Biochemist: The target is a putative pterin-4-alpha-carbinolamine dehydratase from Micromonosporaceae.

Target sequence: MRALFGGRAKHDYLSDALTLLSGWTREGEQIRRTLVIDDTQHAALTERVKVVADALHLRPEISRRADRTQIRVGHGQEPLSEGEVLLAARIEDAYRAVTQS

Starting minibinder sequence: SLEELLEYARALLEIFDVAKVEGAKLKKKAKTEDTKELVQIADDYEEEADAFKKRVENGEELSEEEAEEGARYVLIALLAYILLGAALAAQ

Structural biologist: All the structures and binding outcomes we discuss are computed, not measured.

Biochemist: What does Leu79Tyr do in the binder's third helix?

Structural biologist: It is predicted to be deleterious, so the starting design stays. Leu79 rests against the target's Leu14, Glu82 and Val85. The mutant cannot be placed reliably on the target, leaving no contacts to explain the loss.

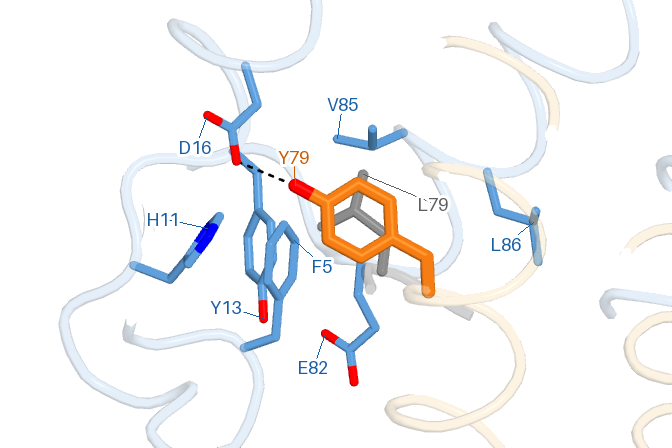
Leu79Tyr, with the old side chain gray, the new one orange, and target residues including Phe5, Glu82 and Val85 blue. Dashes in these pictures mark polar contacts in a single prediction; only those that persist from model to model count as bonds in the text.

Biochemist: And Ala11Glu, in the first helix?

Structural biologist: That is predicted to be beneficial, giving the best design so far. Neither side chain touches the target consistently here. Binder Glu22 gains contact with target Met1, and binder Leu78 with target Tyr13, so the effect may be indirect.

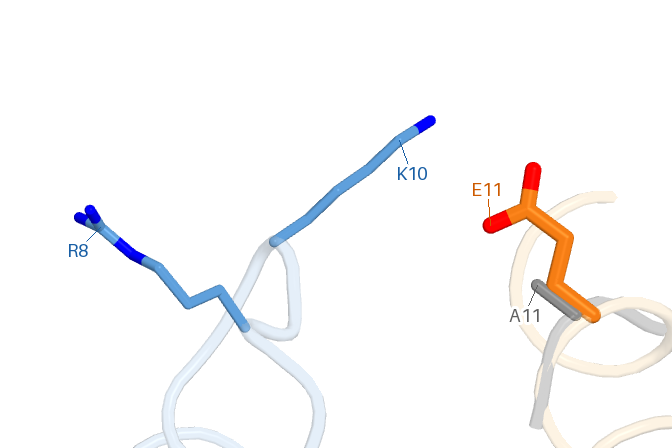
Ala11Glu, with target Arg8 and Lys10.

Biochemist: What about adding Ile76Leu, in the third helix?

Structural biologist: The prediction is strongly beneficial, and the mutation is carried forward. Leucine keeps isoleucine's contact with target Ala89 and also reaches Leu86. Binder Leu79, Ala80 and Leu83 now meet Leu86 too, while binder Ile41 leaves it. Moving the side chain's branch probably seats the helix better on this nonpolar patch.

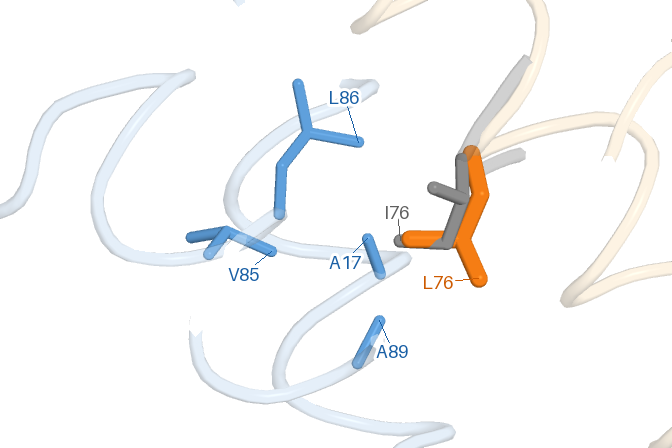
Ile76Leu, with target Ala17, Val85, Leu86 and Ala89.

Biochemist: How does Leu75Phe fare next door?

Structural biologist: It is predicted to be strongly deleterious. Leu75 lies against target Tyr13, Asp16 and Ala17. Phenylalanine loses Asp16, and binder Asp34 loses its hydrogen bond to target His57. The ring may be bulky enough to shift the binder.

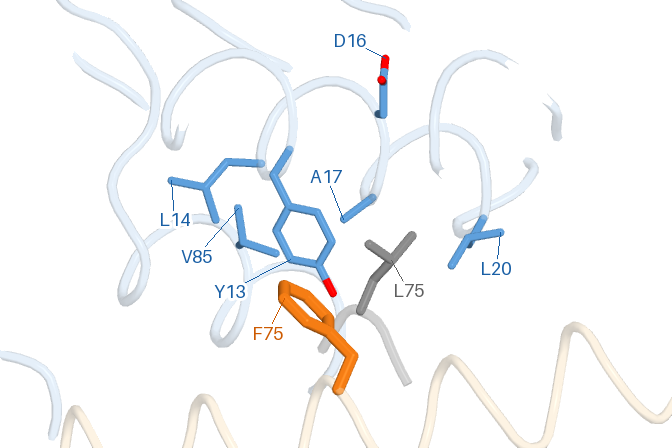
Leu75Phe, with target residues including Tyr13, Asp16 and Ala17.

Biochemist: And Leu12Met, in the first helix?

Structural biologist: Predicted to be neutral, so leucine stays. It only grazes target Tyr13, whereas methionine rests on both His11 and Tyr13, but the added contact brings no evident advantage.

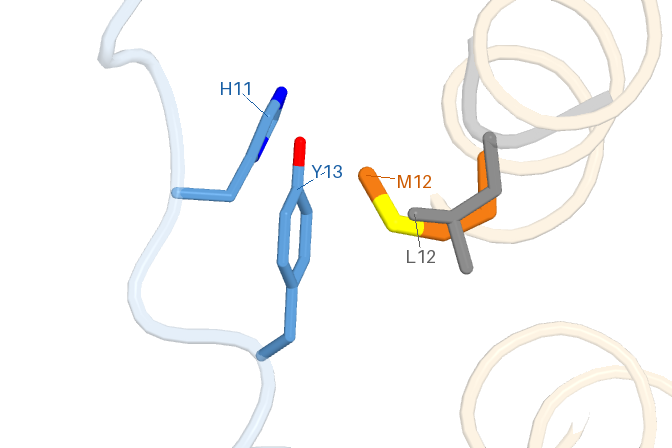
Leu12Met, with target His11 and Tyr13.

Biochemist: What about Glu7Tyr, on the same helix?

Structural biologist: This is also predicted to be neutral and is not kept. Neither residue makes lasting contact with the target, which probably explains the indifference.

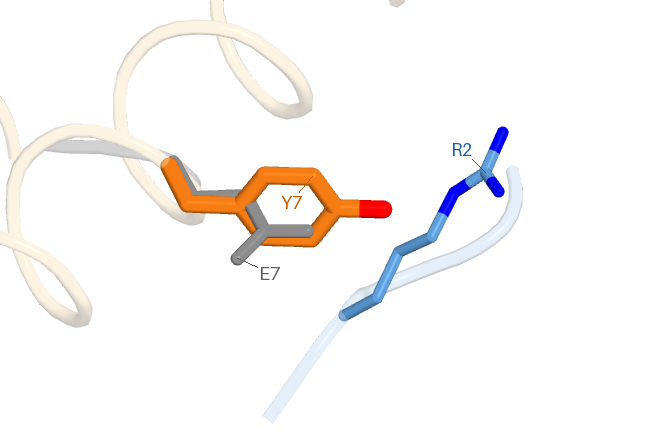
Glu7Tyr, with target Arg2.

Biochemist: What happens with Asp44Ala, in the second helix?

Structural biologist: A strongly deleterious effect is predicted. Asp44 forms a salt bridge with target Arg90, which alanine cannot replace. Binder Tyr45 also loses its contact with Arg90 and its hydrogen bond to target Asp93, suggesting that the bridge helps organize its surroundings.

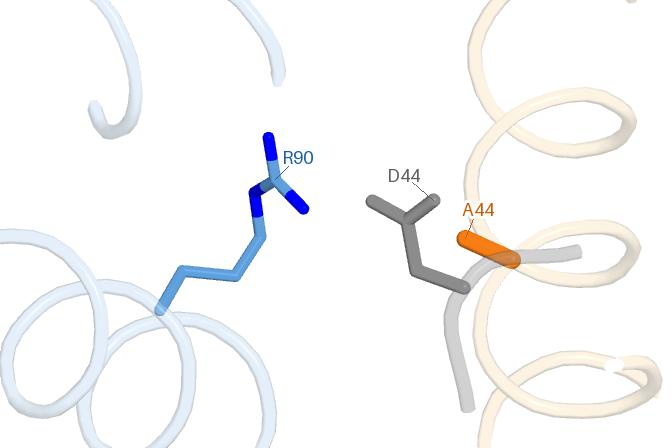
Asp44Ala, with target Arg90.

Biochemist: And the double mutant Leu76Gln/Leu79Phe?

Structural biologist: The pair is predicted to be strongly deleterious. Gln76 still touches target Leu86 and Ala89, while Phe79 gains target Phe5, Ala17 and Glu82 but gives up Tyr13 and Leu86. A polar amide on a nonpolar patch may be costly, though neither mutation is seen alone.

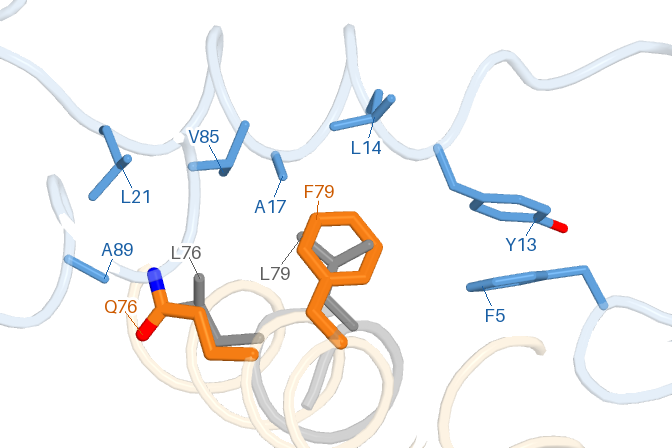
Leu76Gln/Leu79Phe, with target residues including Phe5, Leu14, Val85 and Ala89.

Biochemist: How about Glu68Lys/Leu79Phe, both in the third helix?

Structural biologist: This mutant is predicted to be beneficial and becomes the best design so far. Lys68 rests on target Leu20, which glutamate only brushes. Phe79 retains leucine's contacts with target Tyr13, Leu14, Val85 and Leu86, adding Phe5, Ala17 and Glu82. Fuller packing plausibly helps, but the credit belongs to the pair.

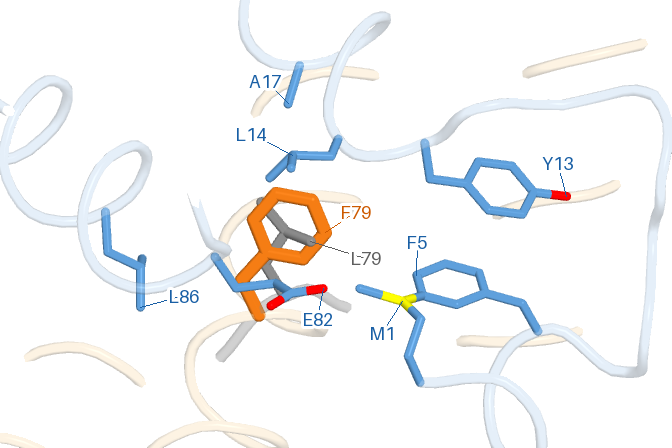
Leu79Phe, with target residues including Phe5, Tyr13, Leu14 and Leu86.

Biochemist: What does Arg72Gln do on that helix?

Structural biologist: It is predicted to be neutral, and arginine stays. Glutamine still touches target Leu20 but loses the hydrogen bond to its backbone and the contact with Leu21, so those interactions seem dispensable.

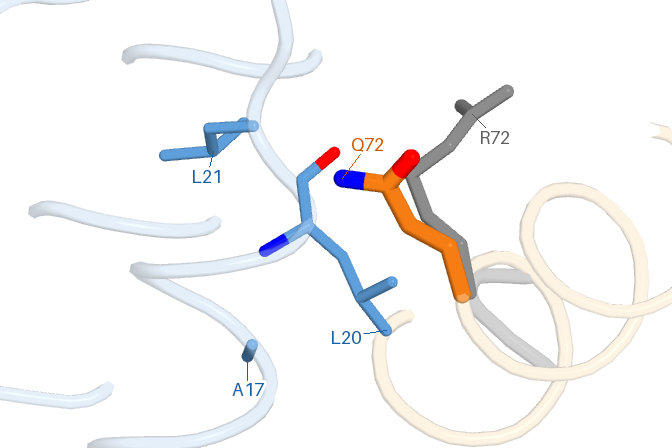
Arg72Gln, with target Ala17, Leu20 and Leu21.

Biochemist: And Tyr8Arg, in the first helix?

Structural biologist: The prediction is deleterious. Tyr8 lies against target His11, Tyr13 and Asp16, hydrogen bonding to Asp16. Arginine keeps Tyr13 and forms a salt bridge with Asp16, but loses His11. Charge pairing apparently cannot make up for the ring's fit.

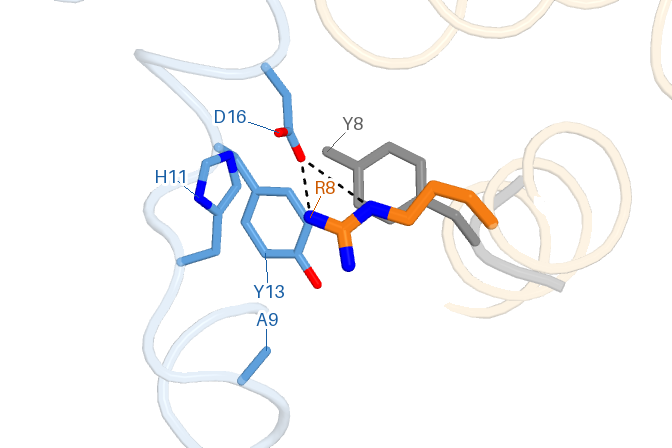
Tyr8Arg, with target Ala9, His11, Tyr13 and Asp16.

Biochemist: What about Tyr45Lys, in the second helix?

Structural biologist: That is predicted to be strongly deleterious. Tyr45 spans target Leu86, Arg90 and Asp93, hydrogen bonding to Asp93. Lysine makes a salt bridge with Asp93 but replaces the packing against Arg90 with a nearby positive charge, probably a poor trade.

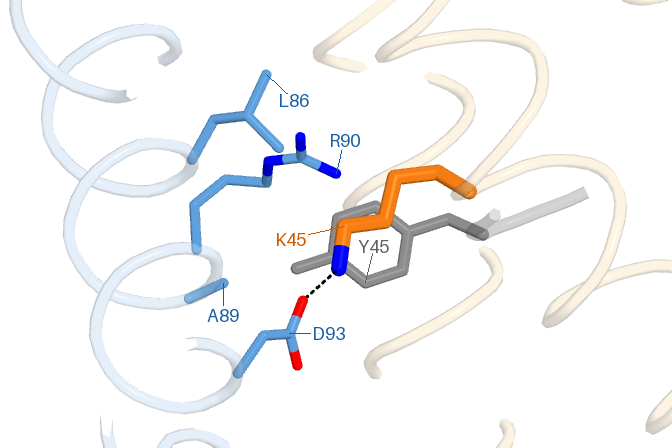
Tyr45Lys, with target Leu86, Ala89, Arg90 and Asp93.

Biochemist: How does Phe79Arg compare?

Structural biologist: It too is predicted to be strongly deleterious. Arginine forms a salt bridge with target Glu82 but loses Phe5, Tyr13, Ala17 and Val85. This largely hydrophobic site seems ill suited to a charge.

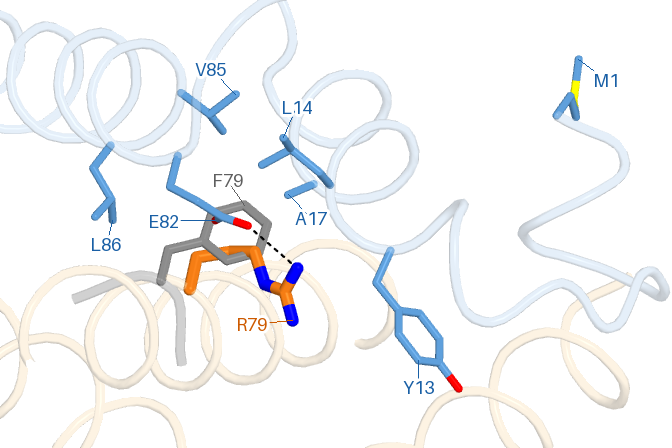
Phe79Arg, with target residues including Leu14, Glu82 and Leu86.

Biochemist: And Leu75Tyr?

Structural biologist: The predicted effect is strongly deleterious. Tyrosine keeps leucine's partners, reaches target Leu20 and hydrogen bonds to Asp16, so its own contacts do not explain this. Elsewhere, binder Tyr45 loses packing against target Asp93, and binder Arg72 against target Leu21. As with phenylalanine, a ring here may displace the binder.

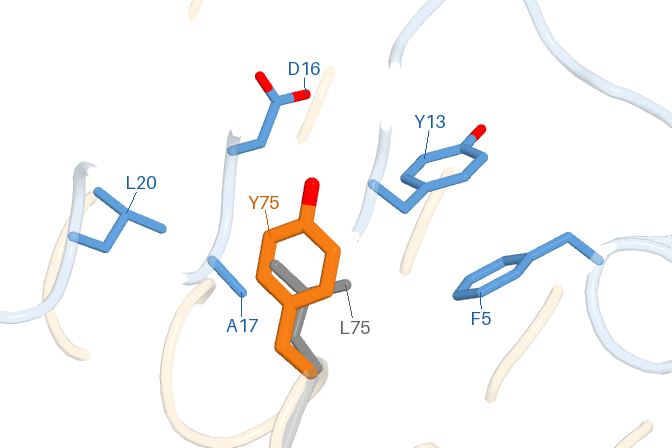
Leu75Tyr, with target residues including Tyr13, Asp16 and Leu20.

Biochemist: What happens with Ala80Tyr/Ile82Trp, in the third helix?

Structural biologist: Together they are predicted to be strongly deleterious. Ala80 touches target Leu86, and Ile82 touches target Met1, Leu4 and Phe5. The mutant sits differently, with Tyr80 at target Tyr13 and Asp16, and Trp82 at target Leu21, Ala89 and Asp93. The original arrangement may lack room for one or both rings.

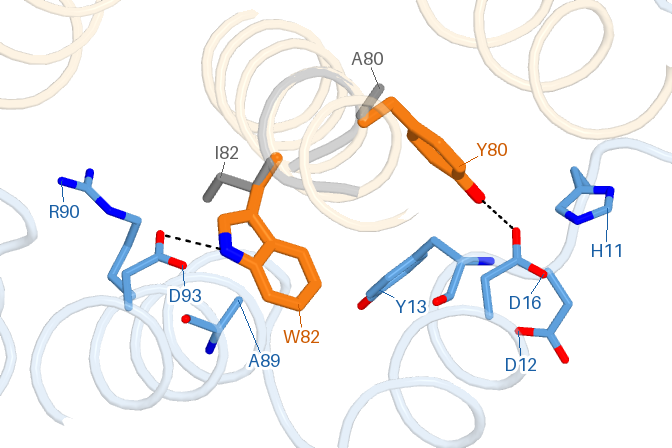
Ala80Tyr/Ile82Trp, with the old binder overlaid on the new pose and target residues including Tyr13, Asp16, Ala89 and Asp93.

Biochemist: What about Tyr8Val?

Structural biologist: Valine is predicted to be strongly deleterious. It only skims target His11, losing tyrosine's contact with Tyr13 and hydrogen bond to Asp16. It is probably too short, whereas arginine still reaches both.

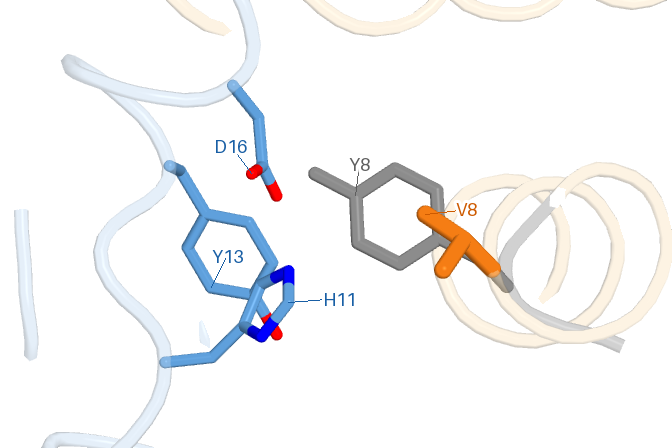
Tyr8Val, with target His11, Tyr13 and Asp16.

Biochemist: How does Asp44Glu fare?

Structural biologist: It is predicted to be deleterious. The salt bridge to target Arg90 survives, but binder Tyr45 loses packing against target Asp93. Binder Glu11 also loses a salt bridge to target Arg8 that is present in the best design so far. The extra methylene may nudge the binder out of position.

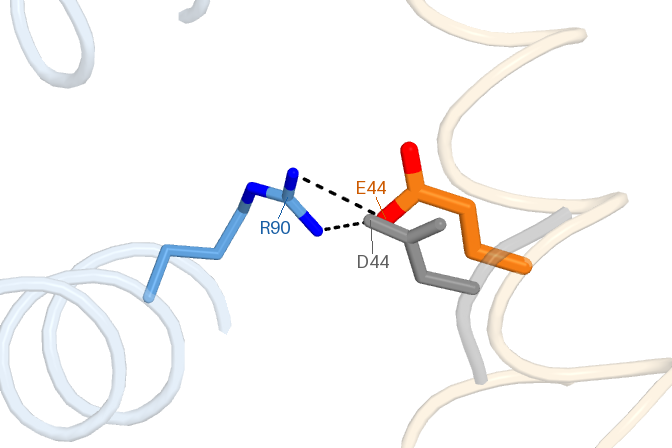
Asp44Glu, with target Arg90.

Biochemist: And Tyr45Phe?

Structural biologist: The prediction is strongly deleterious. The ring still lies on target Leu86 and Arg90, but without the hydroxyl it loses both the contact and the hydrogen bond with Asp93. Taken with lysine, this suggests that the position needs ring and hydroxyl together.

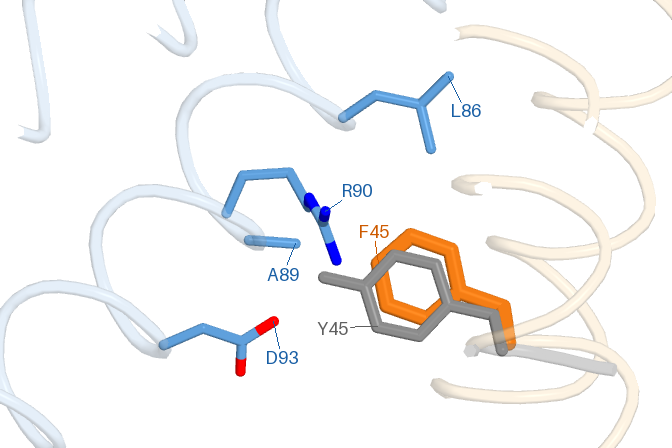
Tyr45Phe, with target Leu86, Ala89, Arg90 and Asp93.

Biochemist: Which design is best overall?

Structural biologist: The one carrying Ala11Glu/Glu68Lys/Ile76Leu/Leu79Phe, a combination predicted to be strongly beneficial relative to the start, with a confidently modelled interface.

Its sequence: SLEELLEYARELLEIFDVAKVEGAKLKKKAKTEDTKELVQIADDYEEEADAFKKRVENGEELSEEEAKEGARYVLLALFAYILLGAALAAQ

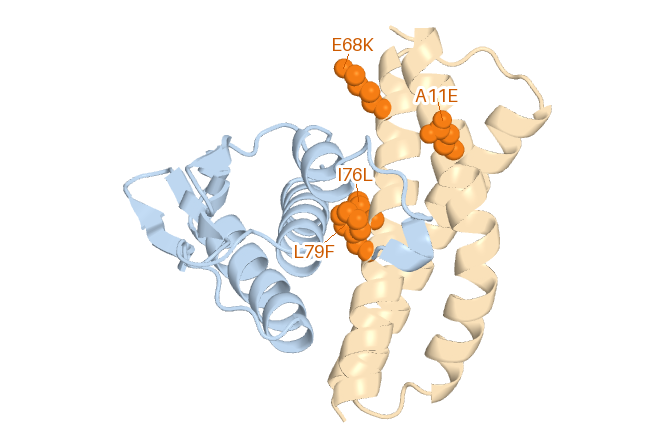
The whole final complex, with the target pale blue, the binder pale orange and the side chains that differ from the start as orange spheres.

Biochemist: So what does this target want from a binder?

Structural biologist: The predictions favor a closely fitted hydrophobic face on the binder's third helix. That means Leu76 against target Leu86 and Ala89, Leu75 against target Tyr13, Asp16 and Ala17, and Phe79 among target Phe5, Leu14 and Val85, although Phe79's benefit is seen only alongside binder Lys68.

Around that face, they favor polar groups with a particular reach and shape. Binder Asp44 pairs with target Arg90, while binder Tyr8 and Tyr45 combine ring packing with hydrogen bonds to target Asp16 and Asp93, respectively. Glutamate is preferred to alanine at binder position 11, and positions 7, 12 and 72 tolerate the mutations tried.

They disfavor aromatic rings at binder position 75, tyrosine or arginine at 79, paired bulky residues at 80 and 82, and probably glutamine at 76. They also warn against shortening or lengthening Asp44, and against trading a well-packed ring at 8, 45 or 79 for a salt bridge.